User: The target is mannose-6-phosphate isomerase type II C-terminal domain-containing protein.

Target sequence: MQNLNEEVIRPWGSYYNIQGDNNSGYKVKKLIISTGKRISLQSHKKRSEHWIIIKGTAKIRLGDDYHILNKNQSIYVPCGVLHRIENIGNENVEIIEVQVGSYLGEDDIERFHDDFDRT

Starting nanobody, numbered sequentially: QVQLVESGGGLVQAGGSLRLSCAASGSTFRIGTAGWYRQAPGKQREVVATSYSGGITDYADSVKGRFTISRDNDKNTVDLQMNNLKPEDTADYYCRAAFTAGGNVLPPYWGQGTQVTVSS

Predicted starting complex, target first:
Amino acid sequence: MQNLNEEVIRPWGSYYNIQGDNNSGYKVKKLIISTGKRISLQSHKKRSEHWIIIKGTAKIRLGDDYHILNKNQSIYVPCGVLHRIENIGNENVEIIEVQVGSYLGEDDIERFHDDFDRT
Amino acid sequence: QVQLVESGGGLVQAGGSLRLSCAASGSTFRIGTAGWYRQAPGKQREVVATSYSGGITDYADSVKGRFTISRDNDKNTVDLQMNNLKPEDTADYYCRAAFTAGGNVLPPYWGQGTQVTVSS
Repeated sequence: MQNLNEEVIRPWGSYYNIQGDNNSGYKVKKLIISTGKRISLQSHKKRSEHWIIIKGTAKIRLGDDYHILNKNQSIYVPCGVLHRIENIGNENVEIIEVQVGSYLGEDDIERFHDDFDRT
Repeated sequence: QVQLVESGGGLVQAGGSLRLSCAASGSTFRIGTAGWYRQAPGKQREVVATSYSGGITDYADSVKGRFTISRDNDKNTVDLQMNNLKPEDTADYYCRAAFTAGGNVLPPYWGQGTQVTVSS
């Protein structure tokens, strides 16, 4: 069981679980990505995600497309689509992520490339 | 409905230049990320150049120094200036762009394509 508003450390930065769970059908997270770091290239089988950039400059892969987003920009990540967030700026990237789907467990992840050799 | 319309293709001799233009029509949506792609006969489609919002650009190694991508936000266009053209640049060229609505990045569209033929 994850505690809400507790920082969860990752090699690329950290995140907080702000609200929601599997029973509510949504989760809200805040992602913090350190300068020069990126999350794994990944997909999810049972959820989609909505990302809003609240700080920094993020290079986002979505499928085979790339986008560079800054504060106040947003993008939808469809279920099953490869995605990655990279901090290409000189300050932390902060993103509000809303997950929506039939299953929101942390084990619903397929990683295709991980700079930190995780699974 | 928003459409991407390419123009500027044609036949040119090696060493020559062409300017391709991609215009968004029929919408108030702005072009965000946009790029030019090409597909030669029998080959896979490849990215040639990308223009990101905020002025960052990226190029395939095979065209660096010869091609320049530029955008005009007032006209909502993305152009590809192609200089020192070579026969291997012969391909169908496609515009692909993601539009934005109030900061929200929408799924990208393909244009119909424009043919470039570089004769030796």

All structures and binding changes here come from a computational model assessing predicted interfaces, not from measurement.

Does G32F in the binder damage the interface?

Model: No, it is predicted to benefit binding. G32 in CDR1 has no stable target contact, whereas phenylalanine rests against the target's I68, L69 and Q73, probably covering a partly hydrophobic patch. The binder's S53 also gains a hydrogen bond to the I68 backbone. This mutant becomes the reference.

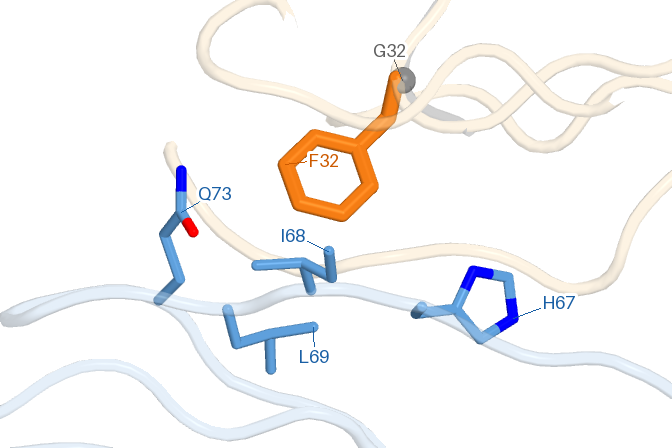
G32F beside target H67, I68, L69 and Q73, with the old side chain gray, the new one orange and target residues blue. The close-ups each come from a single predicted structure, whose polar contacts are dashed; only those that persist from model to model count as bonds in the text.

User: What would you expect P108F to do to binding strength?

Model: Probably nothing. P108 in CDR3 grazes the target's D65, while phenylalanine lies against D65 and H67. However, the binder's F32 trades I68 for H67 and S53 loses its hydrogen bond, so gains and losses may cancel. P108 stays.

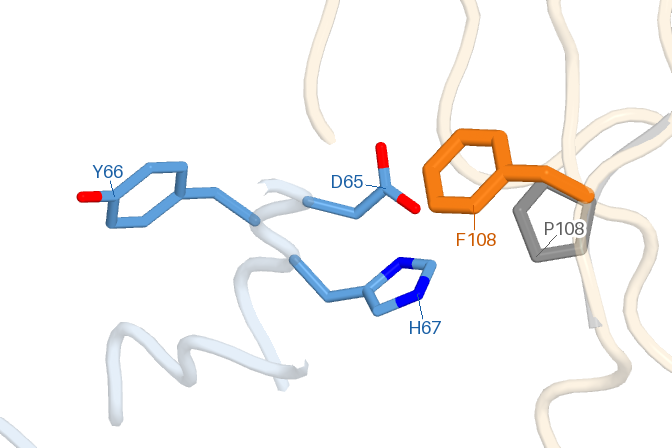
P108F with target D65, Y66 and H67.

User: Is F32Y a favourable change?

Model: No, it is predicted to be unfavourable. Tyrosine hydrogen-bonds to the target's Q73 and I68 backbone and still leans on Q73, but gives up packing against I68 and L69. That nonpolar contact seems worth more than the added bonds, and F32 stays.

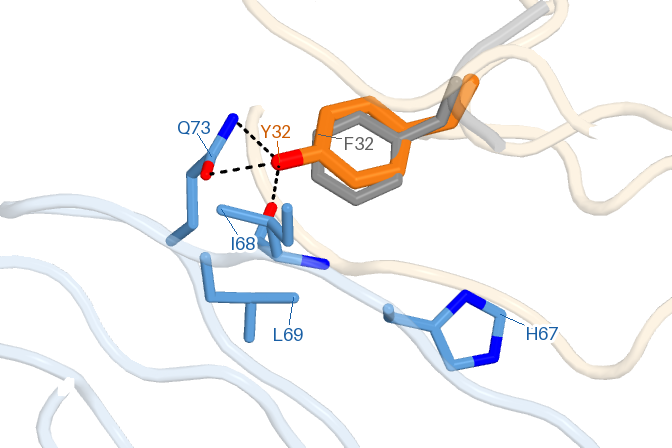
F32Y with target H67, I68, L69 and Q73.

User: Does R96Y make binding stronger or weaker?

Model: Weaker, by prediction. R96 in CDR3 forms a salt bridge with the target's D65, while neutral tyrosine finds no lasting contact. The binder's Y37 picks up a hydrogen bond to D65, and its D58 pairs with the target's K59, but these apparently cannot compensate. The reference keeps R96.

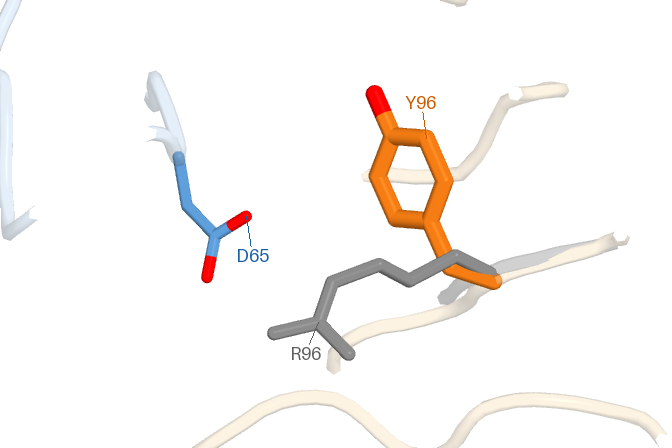
R96Y with target D65.

User: N104A: good idea or bad idea?

Model: Neither, as predicted binding holds steady. N104 in CDR3 hydrogen-bonds to the target's S74, which alanine only brushes. That bond seems dispensable, but with nothing gained the reference is unchanged.

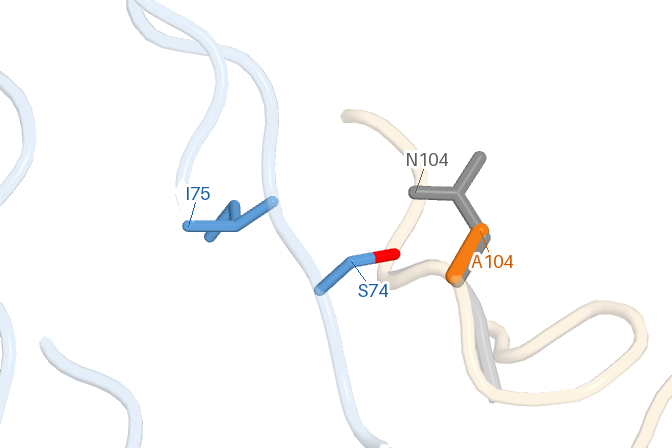
N104A with target S74 and I75.

User: With Y52R, does the binder become less sticky?

Model: Yes, far less in the model. Y52 in CDR2 lies across the target's Y66, H67 and I68. Arginine still reaches Y66 and I68 and hydrogen-bonds to the Y66 backbone, but both it and the binder's V105 lose H67. A flexible, charged chain is probably a poor substitute for the flat ring, so Y52 stays.

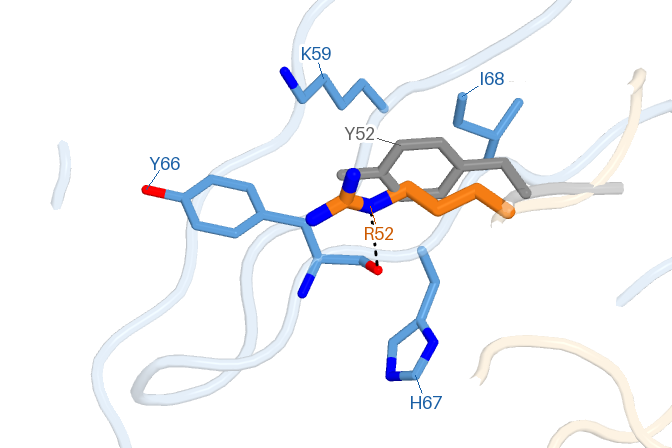
Y52R with target K59, Y66, H67 and I68.

User: Does Y52D harm the interface?

Model: Yes, predicted binding suffers badly. The model cannot place this mutant reliably, so its contacts are unknown. Short, charged aspartate presumably cannot cover the target's Y66, H67 and I68 as tyrosine does. It is dropped.

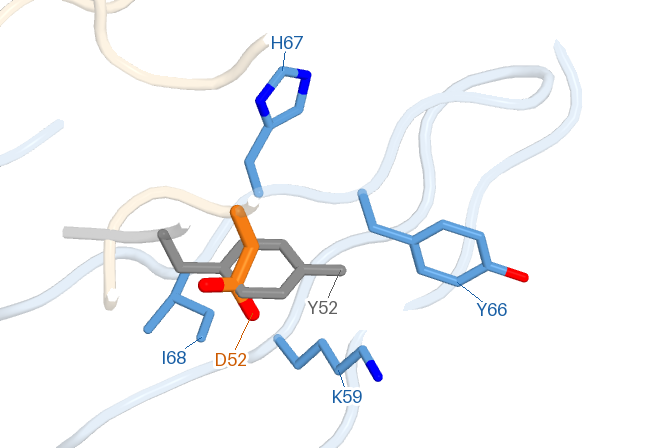
Y52D with target K59, Y66, H67 and I68.

User: What should I56V do to binding, if anything?

Model: Probably nothing. Both side chains at this CDR2 position touch the target's I68, so one carbon fewer seems tolerable, even though the binder's S53 loses its bond to the I68 backbone. The reference retains I56.

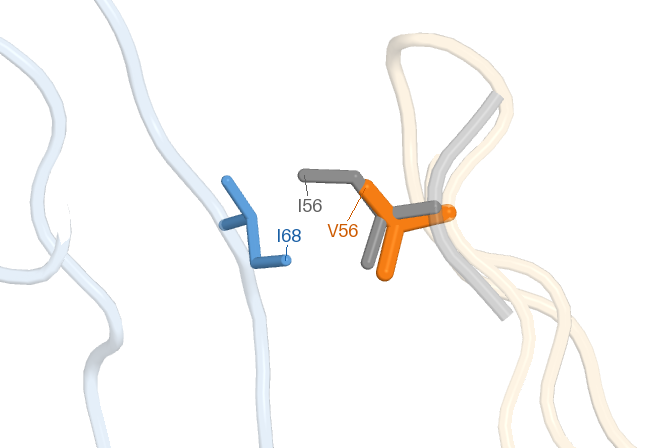
I56V with target I68.

User: Would A98I count as favourable?

Model: No, the prediction is strongly unfavourable. A98 in CDR3 just reaches the target's H67, and with isoleucine no trustworthy binding arrangement emerges. There may be too little room for a branched side chain. A98 stays.

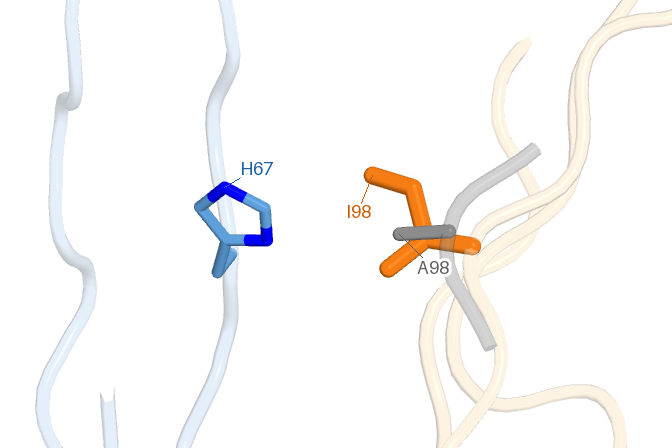
A98I with target H67.

User: And A98P: stronger or weaker?

Model: Weaker, according to the model. Proline makes fuller contact with the target's H67, but the binder's V105 loses H67 and its F32 loses I68. As with isoleucine, extra bulk may disturb the fit, and proline also constrains the backbone. Alanine remains.

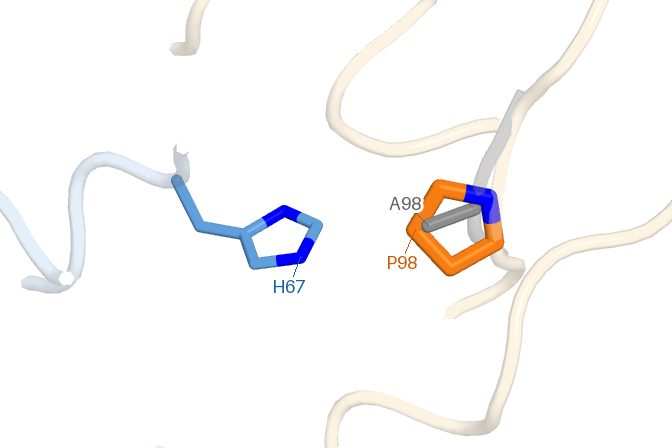
A98P with target H67.

User: T33D, Y52F, G103D and V105I together: good idea or bad?

Model: Bad, with a steep predicted drop. In the reference, T33 hydrogen-bonds to the target's H67, Y52 covers Y66 through I68, and G103 and V105 make backbone hydrogen bonds with S74. V105 also sits against H67, L69 and I75. The mutant's placement is too uncertain to show what survives, and no single change can be blamed. None is kept.

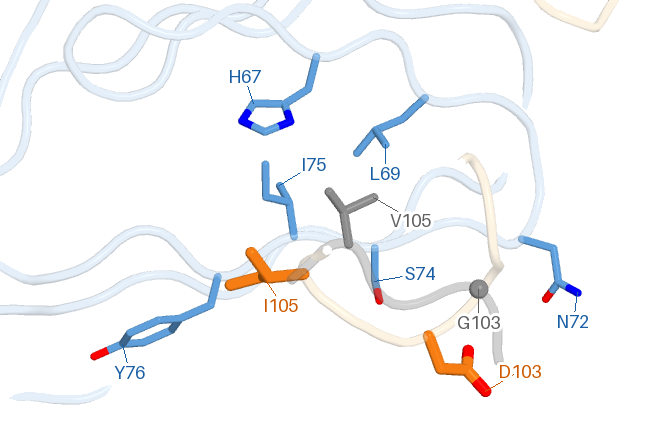
V105I and G103D with target H67, L69, N72, S74, I75 and Y76.

User: Does G54L make the binder less sticky?

Model: No, it is predicted to be stickier. G54 in CDR2 has no consistent contact, while leucine skims the target's T57, I68 and N70. It may shield the interface's edge, though such light contacts do not fully explain the gain. The reference now carries G32F and G54L.

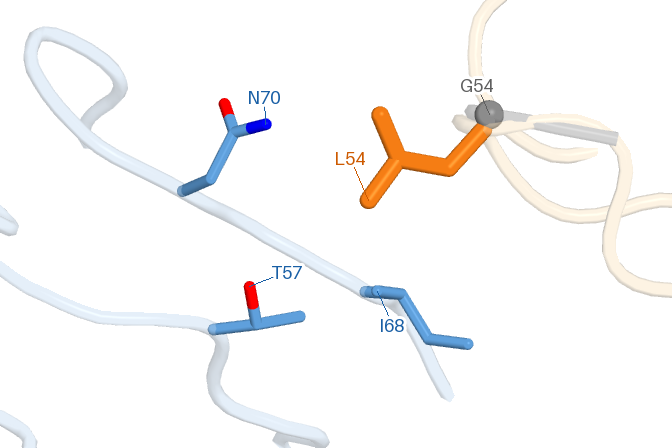
G54L with target T57, I68 and N70.

User: Does N104S damage the interface?

Model: No, binding likely holds. Serine hydrogen-bonds to the target's S74 just as asparagine does. Together with the alanine result, this suggests a tolerant position. The reference keeps N104.

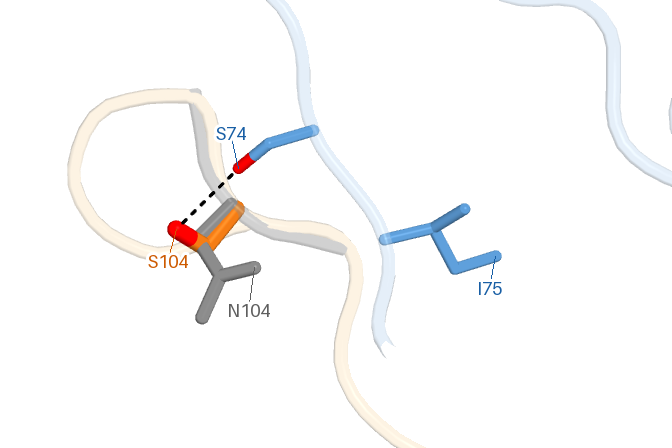
N104S with target S74 and I75.

User: What do you expect from combining L54S, I56L, G103P and N104H?

Model: Probably much weaker binding, and the model finds no dependable placement. The changes affect the binder's contacts around the target's I68 and both of the hydrogen-bonding residues at 103 and 104 that face S74. Proline lacks a backbone NH and could upset that pairing, but its effect is not isolated. All four are discarded.

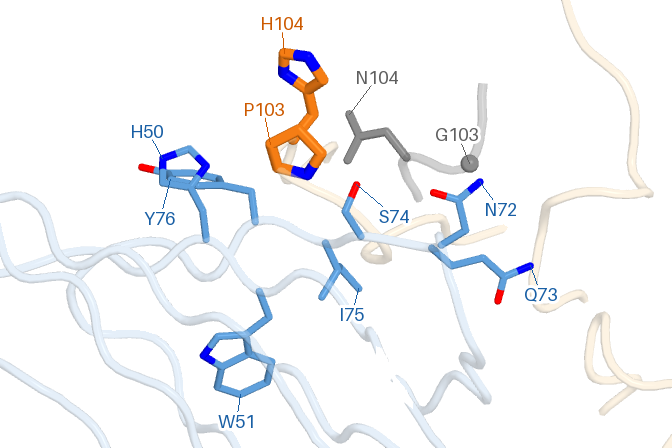
G103P and N104H, overlaid on the reference's pose, with target H50, W51, N72, Q73, S74, I75 and Y76.

User: Is G103D favourable on its own?

Model: No, it is computed to be unfavourable. Aspartate preserves glycine's backbone bond with the target's S74, contacts N72 and Q73, and hydrogen-bonds to N72. Yet the binder's V105 loses H67. That loss, or the cost of partly burying a charge, may outweigh the additions. G103 stays.

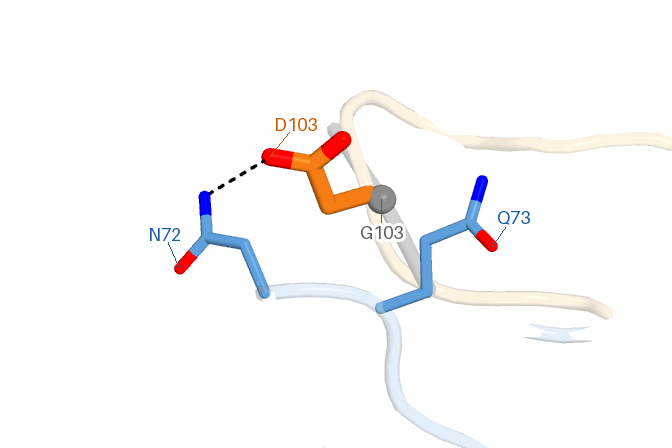
G103D with target N72 and Q73.

User: Stronger or weaker with D58E, T100I, G103N and N104H?

Model: Stronger, by prediction. Neither D58 in CDR2 nor T100 in CDR3 holds a regular contact, but the longer E58 forms a salt bridge with the target's K59, and I100 rests on Q73. N103 keeps the backbone bond with S74 and meets N72 and Q73 without aspartate's charge. H104 retains a hydrogen bond to S74 and adds packing against I75. Any of these may contribute, so the credit belongs to the set. This mutant becomes the reference.

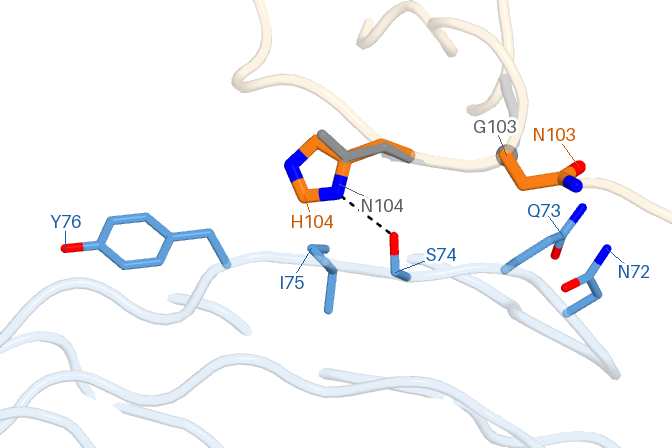
G103N and N104H with target N72, Q73, S74, I75 and Y76.

User: Which design is best overall?

Model: The one carrying G32F, G54L, D58E, T100I, G103N and N104H. It is predicted to bind far better than the starting nanobody, and its interface is modelled with confidence.

Its sequence is: QVQLVESGGGLVQAGGSLRLSCAASGSTFRIFTAGWYRQAPGKQREVVATSYSLGITEYADSVKGRFTISRDNDKNTVDLQMNNLKPEDTADYYCRAAFIAGNHVLPPYWGQGTQVTVSS

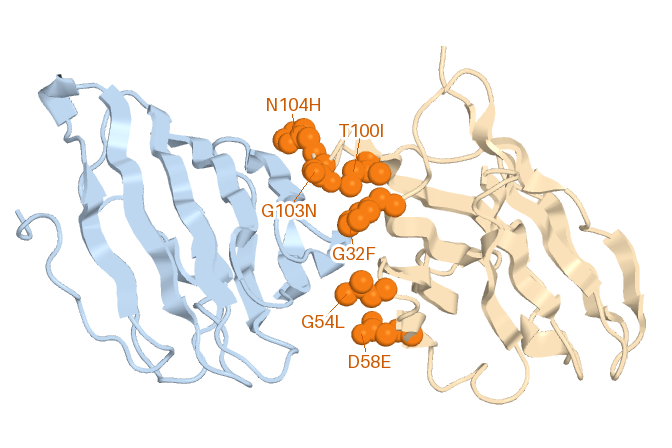
The whole final complex, with the target pale blue, the binder pale orange and side chains that differ from the start as orange spheres.

User: What does this target want from a binder?

Model: The predictions favour covering two target strands, D65 through L69 and N72 through Y76, with well-fitted, largely nonpolar side chains. On the binder, that means phenylalanine at 32 over I68, L69 and Q73, tyrosine at 52 across Y66 through I68, and V105 against H67, L69 and I75. Leucine at 54 and either isoleucine or valine at 56 suit the area around I68.

The favoured polar contacts include the binder's R96 pairing with D65, T33 bonding to H67, and the backbones of 103 and 105 bonding to S74. Position 104 accepts several side chains. E58, I100, N103 and H104 are supported only as a group.

The predictions argue against a hydroxyl on the ring at 32, charged replacements at 52, giving up the arginine at 96, enlarging A98, and aspartate at 103. Several mutants add contacts yet lose predicted binding, so a new contact looks most useful when it preserves the existing packing on the target's H67, I68 and L69 and the salt bridge to D65.